# Substitutions in a Nanobody Against a Bacterial PIN Domain-Containing Protein

The target is a PIN domain-containing protein from Bacteria.

Target sequence: MKLYLLDANVLITANRDYYSMEMVPVFWEWLLHMAERGHVKMPIETLEEVRDGGGKVKKDALVSWLNRADVYEKLVLEEDAVPEIVAAVMAKGYAPDLDETELEAVGRDPFLIAYAAADRDNRVVVSIEVSAPAKKRANRRVPDACHDNGVSVCNTFTMLRELGFTTAWIKPAA

Starting nanobody, numbered sequentially along the chain: EVQLVESGGGLVQAGGSLRLSCVASGIILSRSIVAWYRQPPGNERDWVATIWGSYTKYADSVKGRFTVSRDNAKNTLYLQMNSLEPEDTATYYCWDGISKIWGQGTLVTVSS

A model of the two together, with the target as the first chain:
Amino acid sequence: MKLYLLDANVLITANRDYYSMEMVPVFWEWLLHMAERGHVKMPIETLEEVRDGGGKVKKDALVSWLNRADVYEKLVLEEDAVPEIVAAVMAKGYAPDLDETELEAVGRDPFLIAYAAADRDNRVVVSIEVSAPAKKRANRRVPDACHDNGVSVCNTFTMLRELGFTTAWIKPAA
Amino acid sequence: EVQLVESGGGLVQAGGSLRLSCVASGIILSRSIVAWYRQPPGNERDWVATIWGSYTKYADSVKGRFTVSRDNAKNTLYLQMNSLEPEDTATYYCWDGISKIWGQGTLVTVSS
Repeated sequence: MKLYLLDANVLITANRDYYSMEMVPVFWEWLLHMAERGHVKMPIETLEEVRDGGGKVKKDALVSWLNRADVYEKLVLEEDAVPEIVAAVMAKGYAPDLDETELEAVGRDPFLIAYAAADRDNRVVVSIEVSAPAKKRANRRVPDACHDNGVSVCNTFTMLRELGFTTAWIKPAA
Repeated sequence: EVQLVESGGGLVQAGGSLRLSCVASGIILSRSIVAWYRQPPGNERDWVATIWGSYTKYADSVKGRFTVSRDNAKNTLYLQMNSLEPEDTATYYCWDGISKIWGQGTLVTVSS
């Protein structure tokens, strides 16, 4: 029984490219059901990034969905980051001596990885990034930083296969 | 040699404010993950707030009341504590994630 921890881009690309809320609303209802059952969560740092428009593109439908109290409550990982684990993830996955510019570039990814590292056997990071082991320091990719920290990582489609998403899914009765 | 020295603690009435300082030497705080912790009398050390780069995070119990900040020119970490409650009474420590060094702590007592 694994808990899948989503990075911000998982939801963004799901809405933009694969399962738009307009065209495939069943995906978003299924995702909430998985979150309610404790199979999918988003760390608060990551969720705030999407809600605050940390990127430069407004995500009106996704932001509106995340602002629903029932969505937020089900999706948020109610857990505080352990700073010691975050520090270890930064050092092992990126570098022990990042400068200010590099720290800004890394952003909140070390928190995502640290939440998984706190329970490595039961948690998986979900990322759309492609491994590029030759990248160094702040340019390290999430899958590579995960591997260096002994953290399981998969892409969105692997998560969907493992959790059994299908467009024929029907929400179970309460 | 890395050193962290906290100051600014003291006695304050409920509803009051204090600003704590943590002066660092031997490390550049703007390049590290740094945090405030607190240890209430007779209790375990609890995480309070973290700052790293431009990112800050707070424990639920202090959100909206406490603000962490950093003055890079002075290599100093601050914790601005507003709307203090008796439950905030504790020894406050700063911690550096690169060196893994703790400060000596500064005592904050909030009277009712």

Every structure and every effect described here is computed, the effects being judged from the predicted binding interface; none has been measured.

## Trial 1: Ser30Ile

The substitution Ser30Ile, in CDR1, is expected to reduce affinity, so the starting design remains the baseline. Ser30 hydrogen-bonds to the target's Glu100 and also packs against it. Ile30 keeps the packing but cannot form the hydrogen bond. Elsewhere, the binder's Trp52 gains a contact with target Val106, which does not make up the difference. A likely reason is that a purely nonpolar side chain leaves the acidic Glu100 without a polar partner.

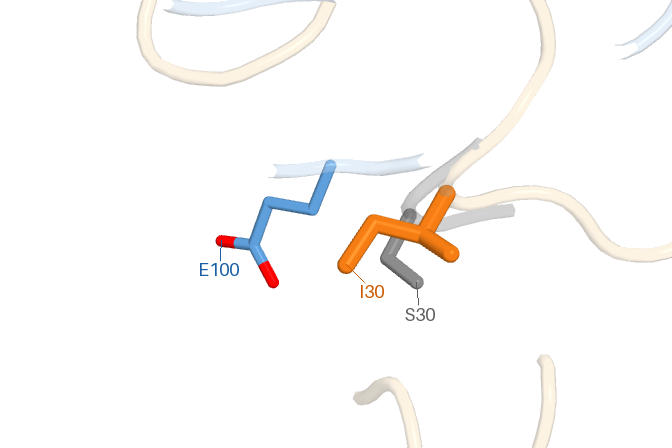
Close-up of Ser30Ile near target Glu100, with the old side chain in gray, the new one in orange and the target's residues in blue. The close-ups each come from a single predicted structure, whose polar contacts are dashed; the description keeps to bonds found in a majority of the models.

## Trial 2: Trp52Tyr

With Trp52Tyr, in CDR2, the modelled interaction gets stronger, and Tyr52 is carried forward in the new baseline. Trp52 packs only on target Phe111. Tyr52 keeps that contact, adds Met90 and Leu103, and its side chain hydrogen-bonds to the backbone of Gly107. The binder's Tyr55 also gains a hydrogen bond to target Glu45. Tyrosine probably suits this site because it joins an aromatic ring, for the nonpolar residues, to a hydroxyl that can hydrogen-bond.

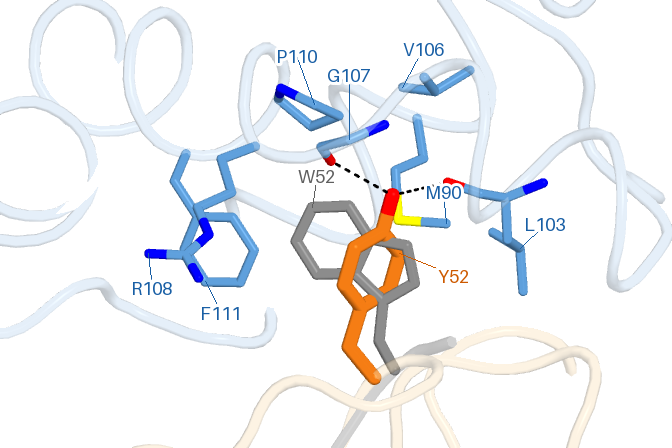
Close-up of Trp52Tyr with target residues Met90, Leu103, Val106, Gly107, Arg108, Pro110 and Phe111.

## Trial 3: Tyr52Ser and Gly53Arg

Together, Tyr52Ser and Gly53Arg make the design far less likely to bind, by the model, and the baseline stands. In the baseline, Tyr52 holds Met90, Leu103, Phe111 and the Gly107 backbone, while Gly53 only just reaches target Glu104. The variant yields no reliable predicted pose, so its new contacts cannot be read. Serine is too small to replace the tyrosine ring, which may be part of the problem, but the pair does not show how much Arg53 contributes.

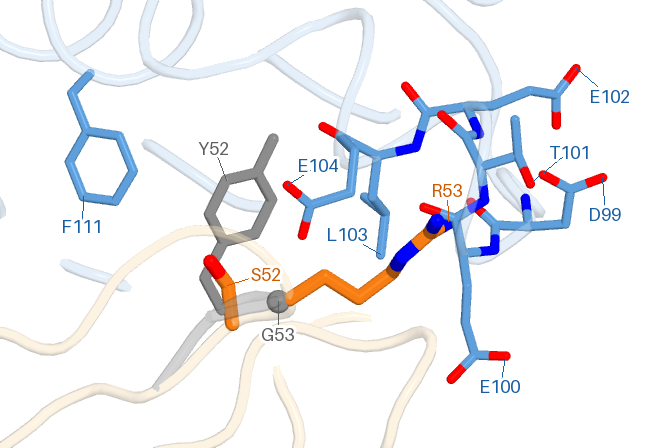
Close-up of Tyr52Ser and Gly53Arg, the variant laid onto the earlier design's pose, with target residues Asp99, Glu100, Thr101, Glu102, Leu103, Glu104 and Phe111.

## Trial 4: Ser30Asn and Tyr52Arg

The pair Ser30Asn and Tyr52Arg is expected to hurt binding, and neither substitution is kept. The nanobody settles in a different pose. Asn30 gives up Glu100 and hydrogen-bonds to target Arg108 through both its backbone and its side chain. Arg52 forms salt bridges with Glu45 and Asp80, hydrogen-bonds to Tyr115 and to the backbone of Glu79, and packs on Asp80 and Ala81. These polar contacts are numerous, yet the prediction is worse; perhaps they do not repay the loss of Tyr52's packing on Met90, Leu103 and Phe111.

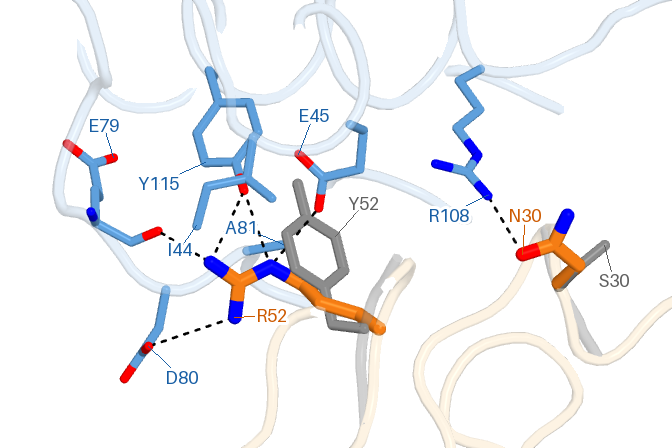
Close-up of Tyr52Arg and Ser30Asn, the old binder laid onto the new pose, with target residues Ile44, Glu45, Glu79, Asp80, Ala81, Arg108 and Tyr115.

## Trial 5: Arg31His and Lys57Arg

Arg31His and Lys57Arg are expected to enhance affinity as a pair, and both enter the baseline. Arg31 packs on target Asp99 and its side chain hydrogen-bonds to the backbone of Asp97; His31 packs on Asp99 and Glu100 instead. Lys57 packs on and salt-bridges Glu45 and hydrogen-bonds to Tyr115, whereas Arg57 packs on Ile44 and salt-bridges Asp80. Ile33 gains Phe111 and Tyr52 gains packing on Gly107, though Ser30 loses its contacts with Glu100. Position 57 keeps a positive charge beside acidic residues, which plausibly suits it, but the gain cannot be divided between the two substitutions.

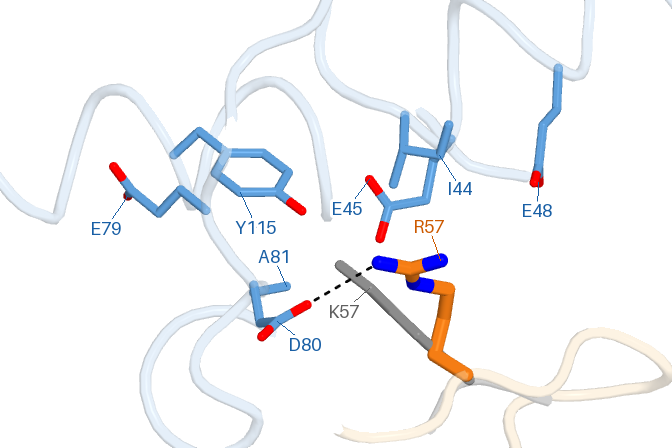
Close-up of Lys57Arg with target residues Ile44, Glu45, Glu48, Glu79, Asp80, Ala81 and Tyr115.

## Trial 6: His31Val and Trp95Lys

When His31Val is combined with Trp95Lys, the modelled interaction gets much weaker, and the baseline is unchanged. There, His31 packs on target Asp99 and Glu100, and Trp95, in CDR3, packs on Pro83 and Glu84. No dependable pose is predicted for the variant. Lysine lacks the broad aromatic surface that tryptophan offers Pro83, a possible cause, although the valine could matter as much.

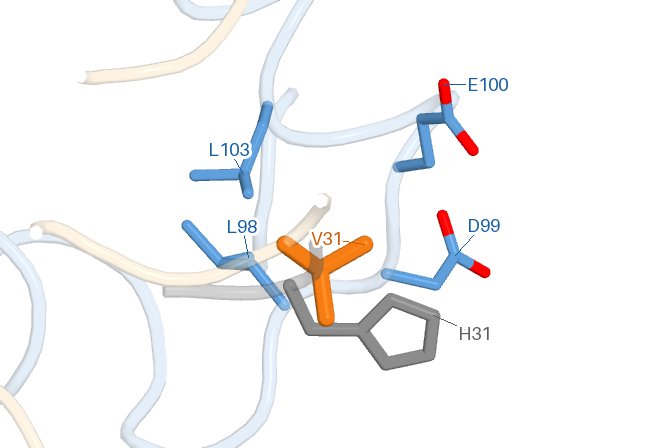
Close-up of His31Val with target residues Leu98, Asp99, Glu100 and Leu103.

## Trial 7: Ser30Tyr and Ile33Thr

Ser30Tyr with Ile33Thr is expected to reduce affinity greatly; both are dropped. Tyr30 does gain packing on target Asp99 and Glu100, but His31 loses its contacts with the same two residues. Ile33 packs on Pro83, Val86, Ala87, Met90 and Phe111, and Thr33 retains only Ala87. Tyr52 also loses packing on Gly107, while Arg57 gains packing on Glu45. The shorter, more polar threonine seems a poor match for this nonpolar patch, though Tyr30 may share the blame.

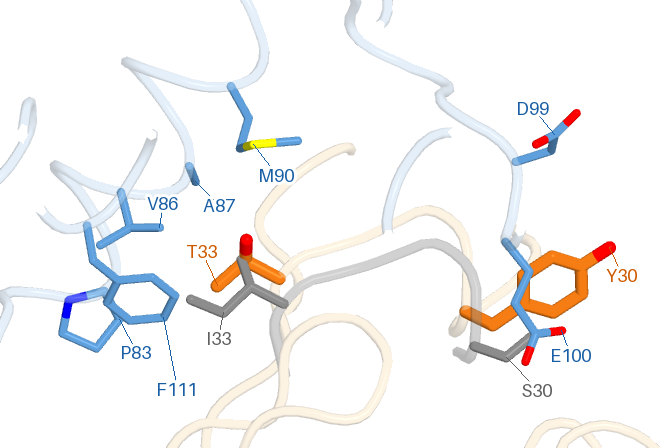
Close-up of Ile33Thr and Ser30Tyr with target residues Pro83, Val86, Ala87, Met90, Asp99, Glu100 and Phe111.

## Trial 8: Ser30Val and Tyr52Trp

By the model, a design carrying Ser30Val and Tyr52Trp is less likely to bind, so the baseline holds. Val30 packs on target Glu100, which Ser30 had only grazed. Trp52 keeps Met90, Phe111 and the hydrogen bond to the Gly107 backbone, but loses packing on Leu103 and Gly107. Ser54 gains hydrogen bonds to Glu104 through its backbone and side chain, and Tyr55 gains Gly107 but gives up Glu45. Ile33 loses Pro83. The bulkier tryptophan may shift its neighbors unfavorably, an effect that cannot be separated from that of Val30.

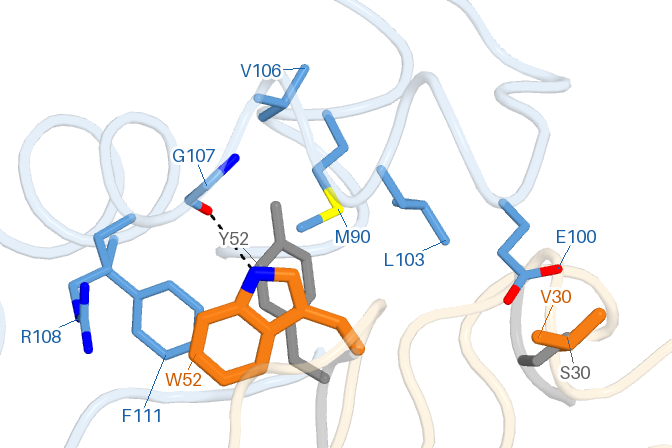
Close-up of Tyr52Trp and Ser30Val with target residues Met90, Glu100, Leu103, Val106, Gly107, Arg108 and Phe111.

## Trial 9: Ser32Gly and Lys100Gly

Ser32Gly and Lys100Gly together are expected to help, and both join the baseline. The contacts do not explain why. Ser32, in CDR1, lies at the edge of target Leu103, and Gly32 sits just as loosely near Met90 and Leu103. Position 100, in CDR3, has no steady contact with the target before or after. The improvement therefore belongs to the pair, with no clear cause.

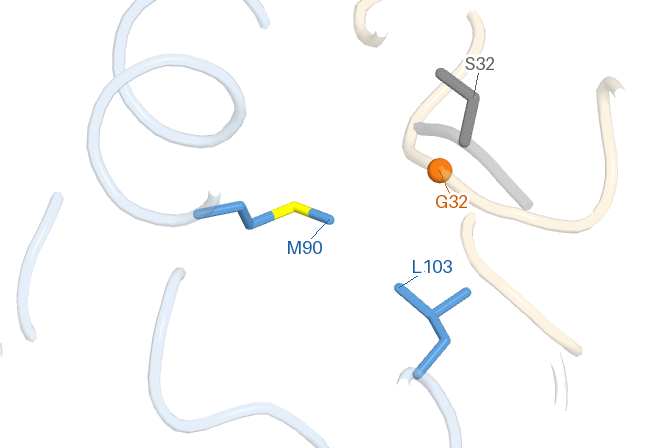
Close-up of Ser32Gly with target residues Met90 and Leu103.

## Trial 10: His31Asn and Tyr52Asp

Introducing His31Asn and Tyr52Asp makes the modelled interaction far weaker, and the baseline is retained. It has His31 on target Asp99 and Glu100, and Tyr52 on Met90, Leu103, Gly107 and Phe111. The variant has no trustworthy pose. A negatively charged aspartate is an unlikely substitute for an aromatic ring among nonpolar residues, but Asn31 may also contribute.

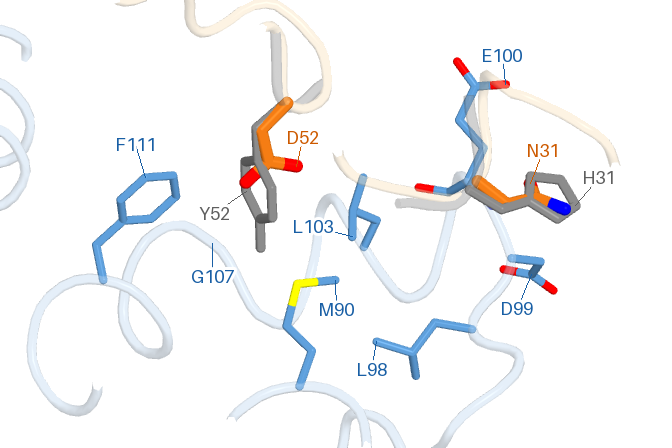
Close-up of Tyr52Asp and His31Asn, the variant laid onto the earlier design's pose, with target residues Met90, Leu98, Asp99, Glu100, Leu103, Gly107 and Phe111.

## Trial 11: Gly32Arg and Ala35Ser

Gly32Arg plus Ala35Ser is expected to hurt badly, leaving the baseline as it was. Arg32 merely skims target Leu103, and Ser35 loses most of Ala35's packing on Pro83. Around them, Ile33 exchanges Phe111 for Met90, Tyr52 loses packing on Gly107, and Trp95 loses Ala87; Ser54 gains a backbone hydrogen bond to Glu104. A large charged side chain probably fits poorly beside Met90 and Leu103, though the serine's share is unknown.

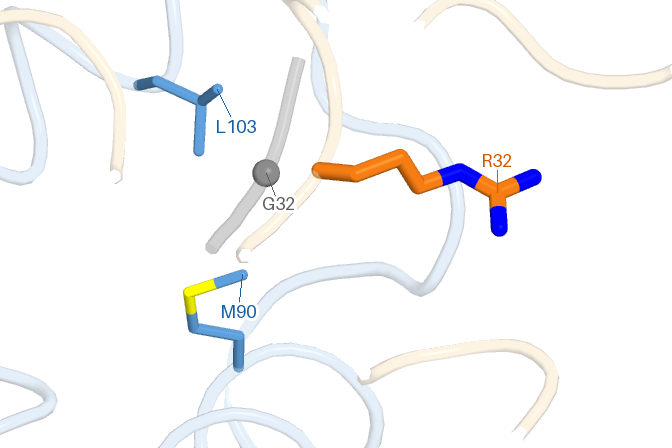
Close-up of Gly32Arg with target residues Met90 and Leu103.

## Trial 12: His31Tyr and Tyr52Trp

His31Tyr and Tyr52Trp, made together, are expected to reduce affinity, and the baseline keeps His31 and Tyr52. Tyr31 packs on target Asp99 but no longer on Glu100. Trp52 holds Leu103 and Phe111 but loses Met90, Gly107 and the hydrogen bond to the Gly107 backbone. New contacts appear from Ser30 to Glu100, from Ile33 to Met90, and from Arg57 to Glu45 as a salt bridge. The lost hydrogen bond at position 52 may outweigh them.

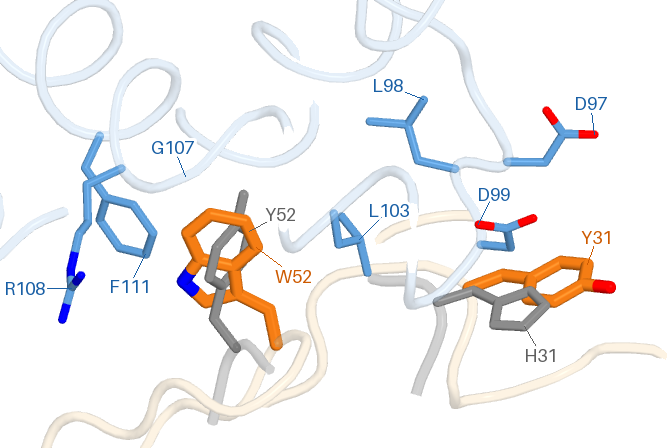
Close-up of Tyr52Trp and His31Tyr with target residues Asp97, Leu98, Asp99, Leu103, Gly107, Arg108 and Phe111.

## Trial 13: Ile33Leu and Arg57Ser

The combination of Ile33Leu and Arg57Ser is much less likely to bind, by the model, and is not adopted. Ile33 packs on target Pro83, Val86, Ala87 and Phe111; Leu33 keeps Val86, gains Met90 and loses the rest. Ser57 has no steady contact, so the salt bridge from Arg57 to Asp80 disappears. Leucine is as nonpolar as isoleucine but differently branched, so shape may matter at position 33, unless the lost charge at 57 is responsible.

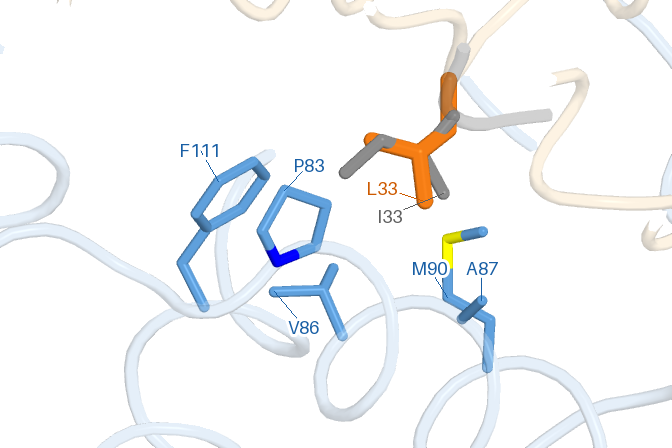
Close-up of Ile33Leu with target residues Pro83, Val86, Ala87, Met90 and Phe111.

## Trial 14: Ile33Thr and Tyr55Val

Ile33Thr and Tyr55Val weaken the modelled interaction severely, so the baseline does not move. Thr33 touches only target Pro83. Tyr55, in CDR2, packs on Glu45, Arg108 and Phe111, and Val55 loses Glu45. Arg57 turns from Asp80 to Glu45 and Glu48, forming salt bridges with both. That extra charge pairing does not rescue the design, perhaps because too much nonpolar and aromatic contact is gone.

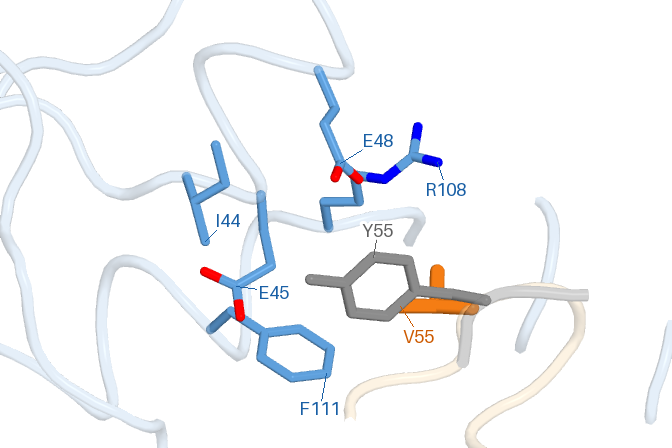
Close-up of Tyr55Val with target residues Ile44, Glu45, Glu48, Arg108 and Phe111.

## Trial 15: Arg57Asn

Arg57Asn leaves the expected affinity essentially unchanged, and the baseline keeps Arg57. The arginine forms a salt bridge with target Asp80, while the uncharged Asn57 only brushes that residue. The salt bridge thus appears to add little overall in this setting, possibly because asparagine is still polar enough for the site.

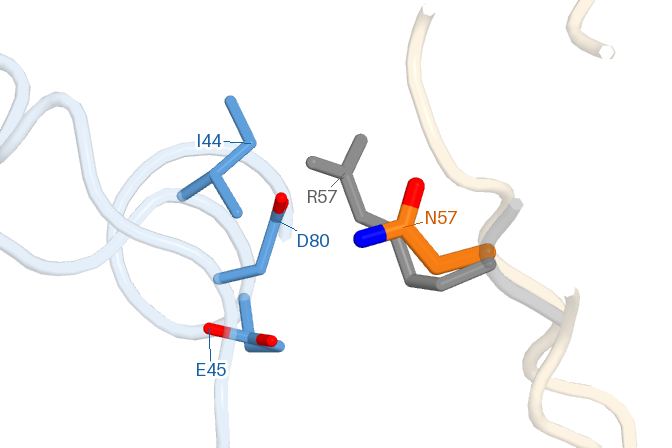
Close-up of Arg57Asn with target residues Ile44, Glu45 and Asp80.

## The Final Design

The best design is the baseline reached with Ser32Gly and Lys100Gly, which also carries Trp52Tyr, Arg31His and Lys57Arg. It is predicted to bind far better than the starting nanobody, with a confident modelled interface.

Final sequence: EVQLVESGGGLVQAGGSLRLSCVASGIILSHGIVAWYRQPPGNERDWVATIYGSYTRYADSVKGRFTVSRDNAKNTLYLQMNSLEPEDTATYYCWDGISGIWGQGTLVTVSS

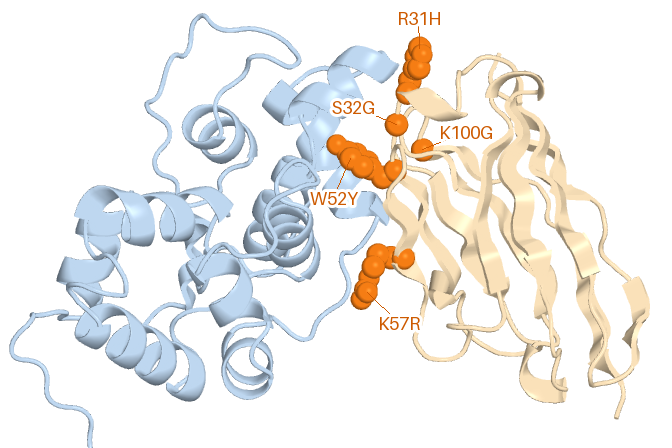
The whole final complex, with the target in pale blue, the binder in pale orange and the side chains that differ from the start as orange spheres.

## What This Target Wants from a Binder

The predictions favor an aromatic side chain that can also hydrogen-bond at position 52, facing target Met90, Leu103, Gly107 and Phe111. Tyrosine does better than tryptophan there when tested alone, and the pairs that restore tryptophan or bring in serine, arginine or aspartate all do worse.

Position 33 favors isoleucine against Pro83, Val86, Ala87 and Phe111. Threonine and leucine appear only in pairs that fare far worse. Since asparagine at 57 costs little, the leucine is a likely culprit in its pair, though serine at 57 was never tested alone.

Near the acidic Asp99 and Glu100, the predictions favor histidine at 31 and a small polar serine at 30. Isoleucine at 30 is unfavorable by itself; the other evidence at these two positions comes from pairs. Glycine at 32 belongs to a helpful pair, and arginine there to a very poor one.

Around Pro83, Ala35, Tyr37, Trp47 and Trp95 supply mostly nonpolar and aromatic contact. Serine at 35 and lysine at 95 are best avoided, with the caution that each was tried alongside another substitution. Tyr55 likewise seems worth keeping for Glu45, Arg108 and Phe111. Position 57 is more tolerant: arginine can pair with Asp80, but asparagine is predicted to serve about as well.

Overall, the predictions favor preserving the nonpolar and aromatic core of the interface before adding charge at its edge, because new salt bridges do not offset losses in that core in any trial here.